# Nanobody edits against a Roadblock/LAMTOR2 domain

The target is a Roadblock/LAMTOR2 domain-containing protein from Ferriphaselus.

Target sequence: MSDLNGVTQRLLKQVSGCMGVGVVEIESGLLISVAHNVSYLDEYFVESAAAAAVDIFRGRTVVTIEKLLSDQRGEQVSNLINEVQISTNSTYIFMAPVPGKPHMLLVMVTARKTNLGMGWVALRGALSEIAPHCP

Starting nanobody, numbered sequentially rather than by an antibody scheme: QVQLVESGGGLVQPGGSLRLSCVDSRSIEKYFSPNWYRQAPGKERELVAALLRRDYTLYADSVKGRFTISRDNAKNTVYLQMRDLKPEDTAVYYCNLNGYSSSGPSPWGQGTQVTVSS

In silico complex, binder last:
Amino acid sequence: MSDLNGVTQRLLKQVSGCMGVGVVEIESGLLISVAHNVSYLDEYFVESAAAAAVDIFRGRTVVTIEKLLSDQRGEQVSNLINEVQISTNSTYIFMAPVPGKPHMLLVMVTARKTNLGMGWVALRGALSEIAPHCP
Amino acid sequence: QVQLVESGGGLVQPGGSLRLSCVDSRSIEKYFSPNWYRQAPGKERELVAALLRRDYTLYADSVKGRFTISRDNAKNTVYLQMRDLKPEDTAVYYCNLNGYSSSGPSPWGQGTQVTVSS
Repeated sequence: MSDLNGVTQRLLKQVSGCMGVGVVEIESGLLISVAHNVSYLDEYFVESAAAAAVDIFRGRTVVTIEKLLSDQRGEQVSNLINEVQISTNSTYIFMAPVPGKPHMLLVMVTARKTNLGMGWVALRGALSEIAPHCP
Repeated sequence: QVQLVESGGGLVQPGGSLRLSCVDSRSIEKYFSPNWYRQAPGKERELVAALLRRDYTLYADSVKGRFTISRDNAKNTVYLQMRDLKPEDTAVYYCNLNGYSSSGPSPWGQGTQVTVSS
């Protein structure tokens, strides 16, 4: 499927160890599309996790650094972070903004058994696929 | 089971207006982000408008200022008000409920045809 829901479902199924995939609108922190296979997670958790991902990617710390760099360089620095990968005790988390649509963030959460390189290849392929379908 | 029914399409001259409707058997206010997509012949389906929680709205650049998405939760209906229609707006229009896709894809309805021509 060449729409947001089709891409999130496909990525969830094609990446070994994938637990969840979401597309988040950054300014609102709201999910636009999400697929996951973790039966004990409720909607409140999933929506809270999406808001947290945005905070990591564009939150107060990042904005502070952007302001400091902007002042130092005498020019506006924004959207400093291109990609985020986090390793927790049990999961990998991959985040990147949609090319040409910097207000849209794609987030993928996997088990630690997922190959990091393969995870990034899959995520970057999905980003190319969803970009035309993002406002 | 989700059944989405689009209506309100038709033939209209450039500069005209139409209001599309989408009715859903489930409550749309709590769990889904209603969207409008369109598909012109030979092109991929594209997102035109999205209504998120707290009434946050998103629009494709090609329709900003001309189209307005809204909803009436008492009627389980989502609307797309289209004004200043152009030949480029000719397409089949579909509503869809973005949100949780893990229980299976939301079925697409038949859509409603909008044709803008003189």

Every structure and every effect on binding here is a computed prediction, presumably a reasonable guess but never a measurement.

## The CDR loops and the target's strands

Does S102F hurt the nanobody's binding? Yes, it is predicted to hurt badly. In the starting design, S102 of CDR3 rests against the target's A35. With phenylalanine there, no reliable binding arrangement emerges, perhaps because the ring is too bulky. The starting design stays.

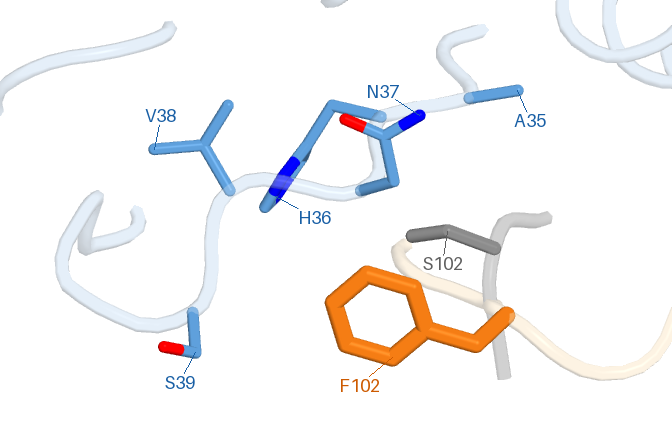
S102F beside target residues A35 to S39, with the old side chain in gray, the new one in orange and the target's residues in blue. In every panel, a dashed line is a polar contact in that particular model; some don't hold up in repeat predictions, and the text doesn't count them.

How does F32I+S33I+Y56R change affinity for the target? The prediction is a large rise, and this mutant becomes the best design so far. In CDR2, Y56 lay against the target's E25 and S28, whereas arginine forms salt bridges with E25 and E27 and touches S28 and L30. A positive charge suits that acidic patch.

In CDR1, position 33 goes from no lasting contact to nestling against the target's hydrophobic L31 and I32, while position 32 makes no stable contact either way. Elsewhere, the binder's Y37 and Y100 gain hydrogen bonds, and its A50 meets the target's I32. Since the edits arrive together, none can claim the credit alone.

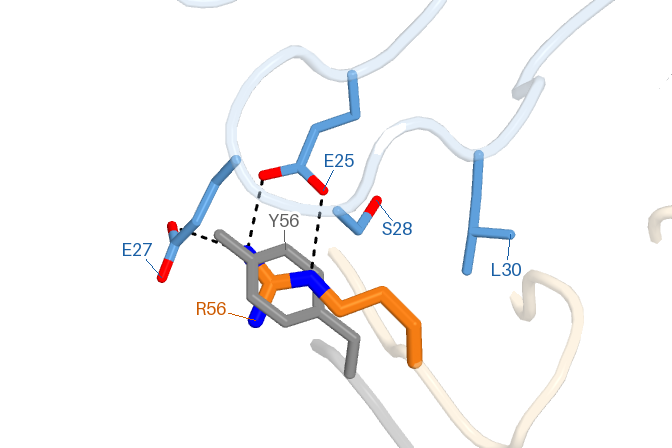
Y56R with the target's E25, E27, S28 and L30.

Is it true that G99S would impair recognition of the target? No, predicted recognition improves, and the edit is carried forward. Glycine and serine at this CDR3 position both just graze the target's V34, and the binder's W108 even loses a hydrogen bond to the target's D3. The contacts do not explain the gain, though serine might make the loop less floppy.

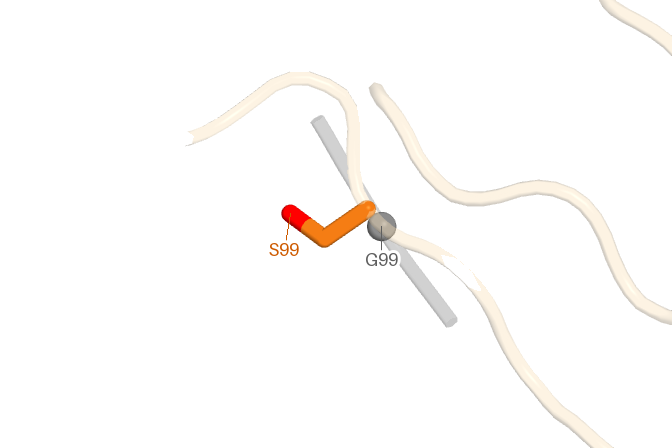
G99S, with no target residue near enough to be drawn.

Does N35W weaken binding? Yes, the modelled loss is large, so N35 stays. This CDR1 asparagine only brushes the target's N5 and I32. Tryptophan presses against L4, N5 and I32 and hydrogen-bonds to the backbone of I32. More contact need not mean a better fit, and the large ring may crowd this spot.

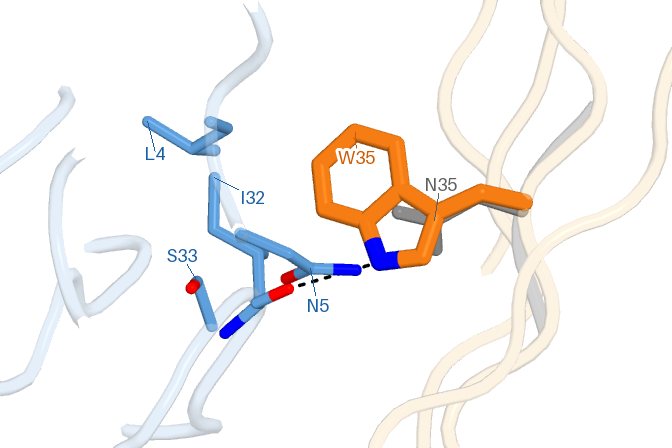
N35W with the target's L4, N5, I32 and S33.

## Around the target's H36 loop and E47 helix

What does Y100H do to affinity? It probably lowers it sharply, and the edit is dropped. Y100 in CDR3 lies against the target's L31, E43, V46 and E47, while its backbone hydrogen-bonds to H36. With histidine, the complex cannot be modelled with confidence. The smaller, more polar ring plausibly fails to cover the surface that tyrosine does.

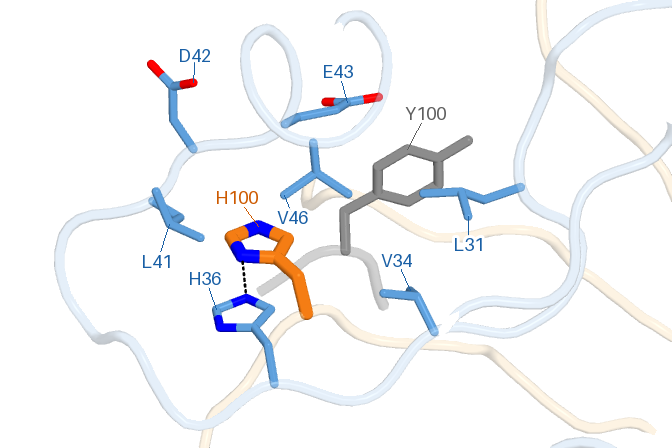
Y100H among target residues including L31, V34, H36, E43 and V46.

Would I33T+R53S+R54D impair recognition? Yes, severely according to the prediction, so none of these edits is kept. The binder's I33 touched the target's L31 and I32, its R53 touched L30, and both CDR2 arginines formed salt bridges with E47. The mutant has no dependable placement on the target. It makes a hydrophobic contact more polar and puts a negative charge near a glutamate, but this comparison cannot divide the blame.

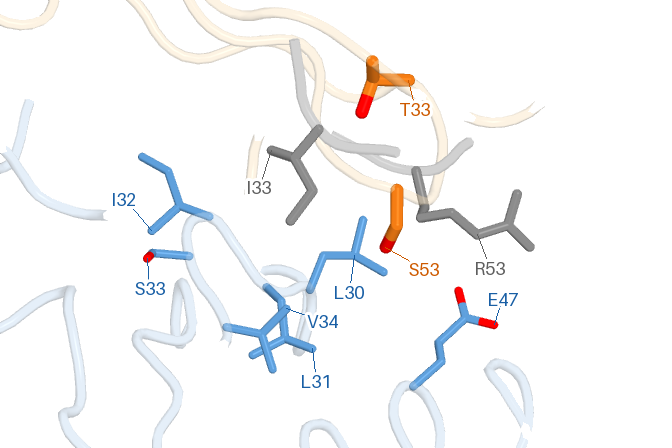
R53S and I33T laid onto the earlier design's pose, with target residues L30 to V34 and E47.

Does S102R hurt binding? Yes, predicted binding falls, and serine stays. In the best design so far, S102 sits against the target's H36 and N37. Arginine keeps those neighbours and reaches V38 and S39, but finds no salt bridge. As with phenylalanine, a larger side chain seems a poor fit here.

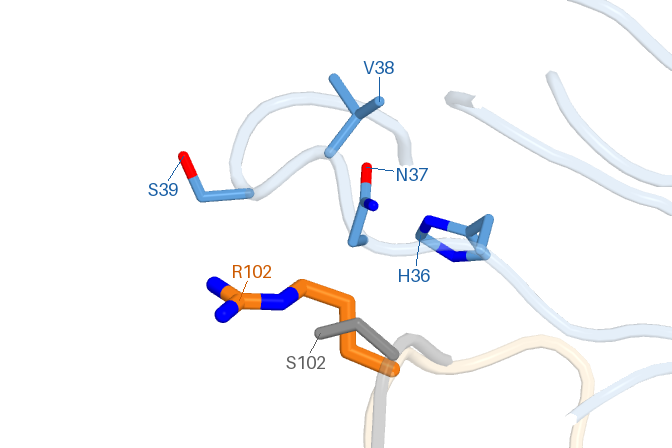
S102R with the target's H36, N37, V38 and S39.

How does I33F+S99Y+S102L affect affinity? It is expected to drop steeply, and the mutant is set aside. The binder's I33 met the target's L31 and I32, S99 skimmed V34, and S102 met H36 and N37. With all of them enlarged, no convincing complex forms in the prediction. Crowding is a reasonable guess, though no single edit is isolated.

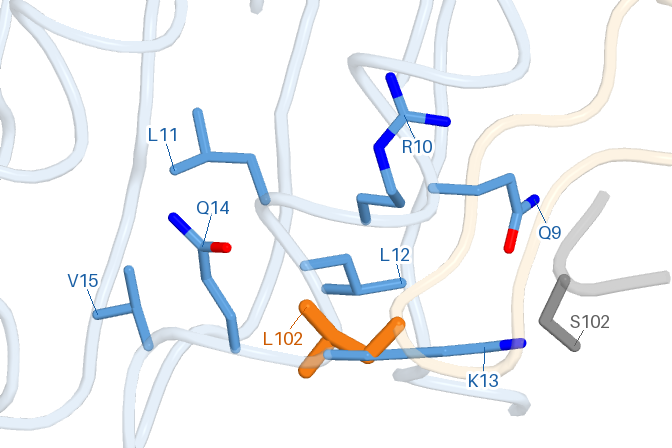
S102L laid onto the earlier design's pose, with target residues Q9 to V15.

## CDR2 and the base of CDR3

Suppose someone claims that L58I impairs recognition: is that true? No, predicted recognition holds about steady, and L58 is retained. Both side chains at this CDR2 position rest on the target's E25 and P135. They share size and hydrophobic character, and the shifted branch appears to matter little.

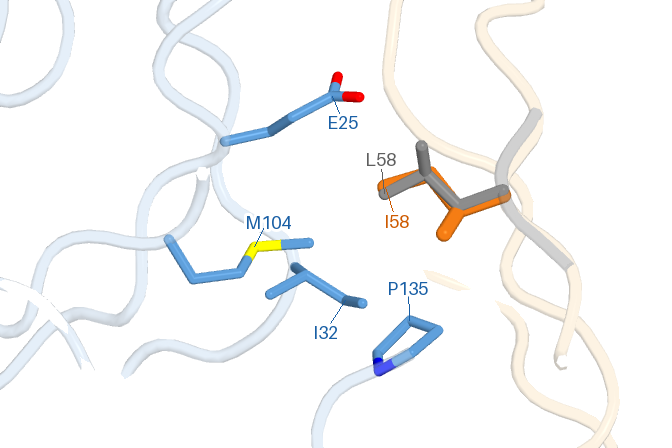
L58I with the target's E25, I32, M104 and P135.

Does N98L hurt binding? Yes, the computed loss is large, and N98 remains. This CDR3 asparagine hydrogen-bonds to the target's N5 and to the backbone of V34. Leucine touches N5, S33 and V34, but its side chain cannot make those bonds, and the binder's Y100 also loses contact with the target's V46. The site seems to favor a polar partner.

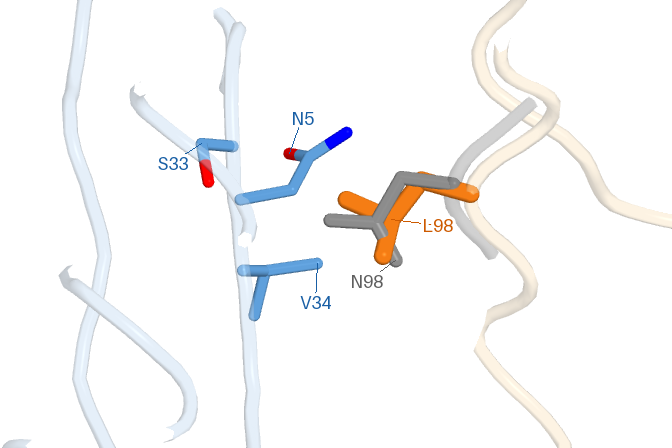
N98L with the target's N5, S33 and V34.

How does R53S alone change affinity? It probably lowers it greatly, so arginine stays. R53 lies against the target's L30 and pairs with E47, while serine has neither the reach nor the charge, and the mutant finds no trustworthy pose. This edit could by itself account for the outcome of I33T+R53S+R54D, which leaves the effects of the other two unknown.

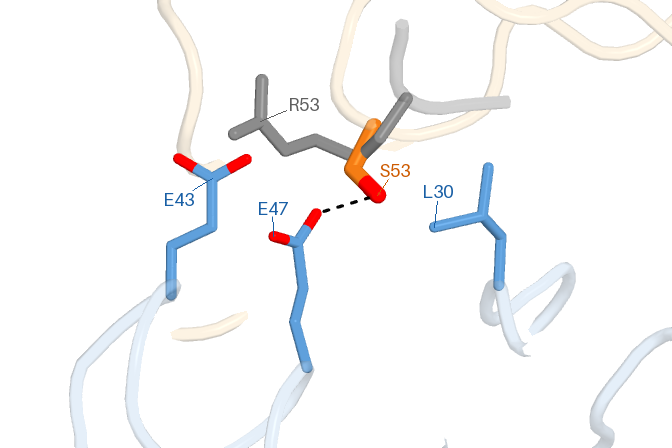
R53S with the target's L30, E43 and E47.

Is it true that A50Y would impair recognition? No, recognition is predicted to improve, making this the best design so far. A50 in CDR2 touched the target's I32. Tyrosine instead reaches the target's C-terminal end, hydrogen-bonding to the backbone of H133 and leaning on P135.

The binder's framework Y37 also gains a hydrogen bond to H133, and Y100 gains contact with the target's V34. These gains apparently outweigh the loss of N98's bond to V34 and of the contact between the binder's P105 and the target's N5.

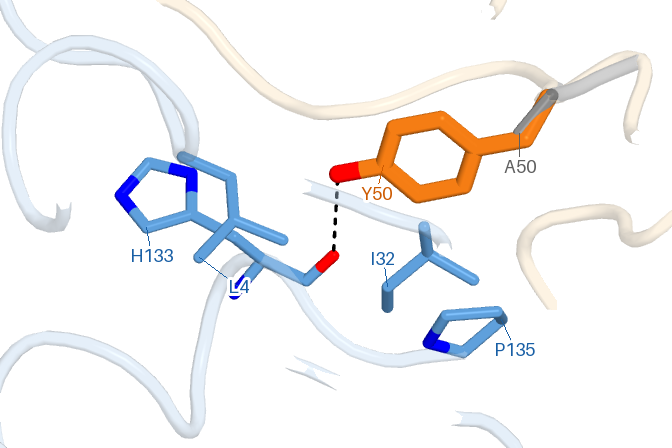
A50Y with the target's L4, I32, H133 and P135.

## The CDR3 tip, CDR1 and CDR2

Does S102D weaken binding? Yes, modelled binding declines, and the edit is not kept. Serine lay against the target's H36 and N37, but aspartate leaves them and only grazes Q9. New hydrogen bonds appear elsewhere, while the binder's Y31, I33 and Y37 lose contact with the target's Y44, L31 and D3, respectively. Together with the earlier mutants, this suggests that position 102 prefers a small, uncharged residue.

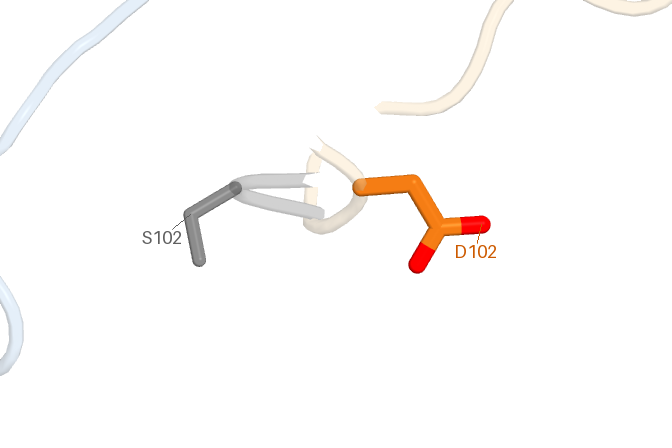
S102D, with the old binder laid onto the new pose and no target residue close enough to draw.

What does G104L do to affinity? It probably leaves it about the same, so glycine stays. G104 in CDR3 hardly meets the target's Q9. With leucine, the backbone hydrogen-bonds to Q9, and the binder's S101 bonds to the target's E43. The leucine side chain itself gains no packing partner, which may be why little changes.

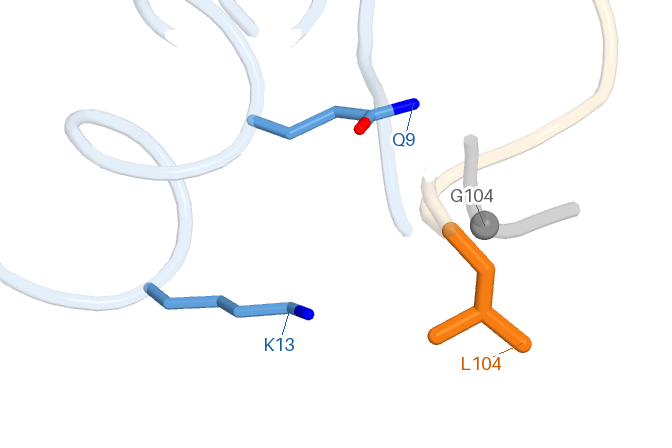
G104L with the target's Q9 and K13.

Would I32F+Y50A+R54K impair recognition? Yes, predicted recognition worsens, and the mutant is dropped. Binder position 32 still has no lasting contact. Position 50 gives up the target's H133 and P135 for I32, and lysine at 54 loses arginine's salt bridge to E47. The binder's Y31 and Y37 lose contacts too, although R53 gains a salt bridge to the target's E43. The decline fits the earlier benefit of Y50, but the other edits may contribute.

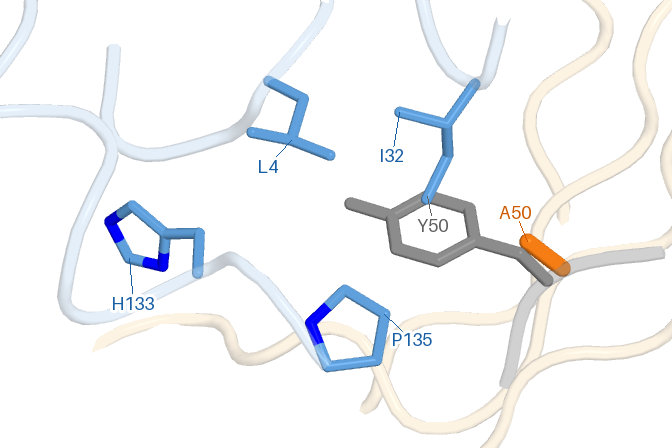
Y50A with the target's L4, I32, H133 and P135.

## The whole interface

The best design overall carries F32I+S33I+A50Y+Y56R+G99S. It is predicted to bind far better than the starting nanobody, with a confidently modelled interface.

Final sequence: QVQLVESGGGLVQPGGSLRLSCVDSRSIEKYIIPNWYRQAPGKERELVAYLLRRDRTLYADSVKGRFTISRDNAKNTVYLQMRDLKPEDTAVYYCNLNSYSSSGPSPWGQGTQVTVSS

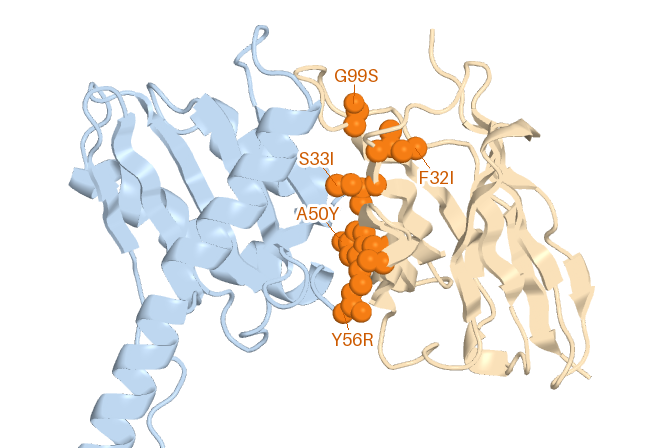
The final complex, with the target in pale blue, the binder in pale orange and the side chains that differ from the start as orange spheres.

So what does this target want from a binder? The predictions favor arginines facing its acidic residues: R53 and R54 at E47, and R56 at E25 and E27. Of these, only R53 is tested alone. They favor hydrophobic side chains at binder positions 33 and 52 over the target's L30 to I32, and either leucine or isoleucine at 58 against P135. Tyrosine suits binder position 100, spanning the target's V34 and nearby helix, and position 50, which joins Y37 in holding H133.

The predictions also favor modest polar residues in the binder: asparagine at 35 and 98, and serine at 99 and 102. They argue against bulk at 35, bulk or charge at 102, leucine at 98, histidine at 100, and taking away the long, positive side chain at 53.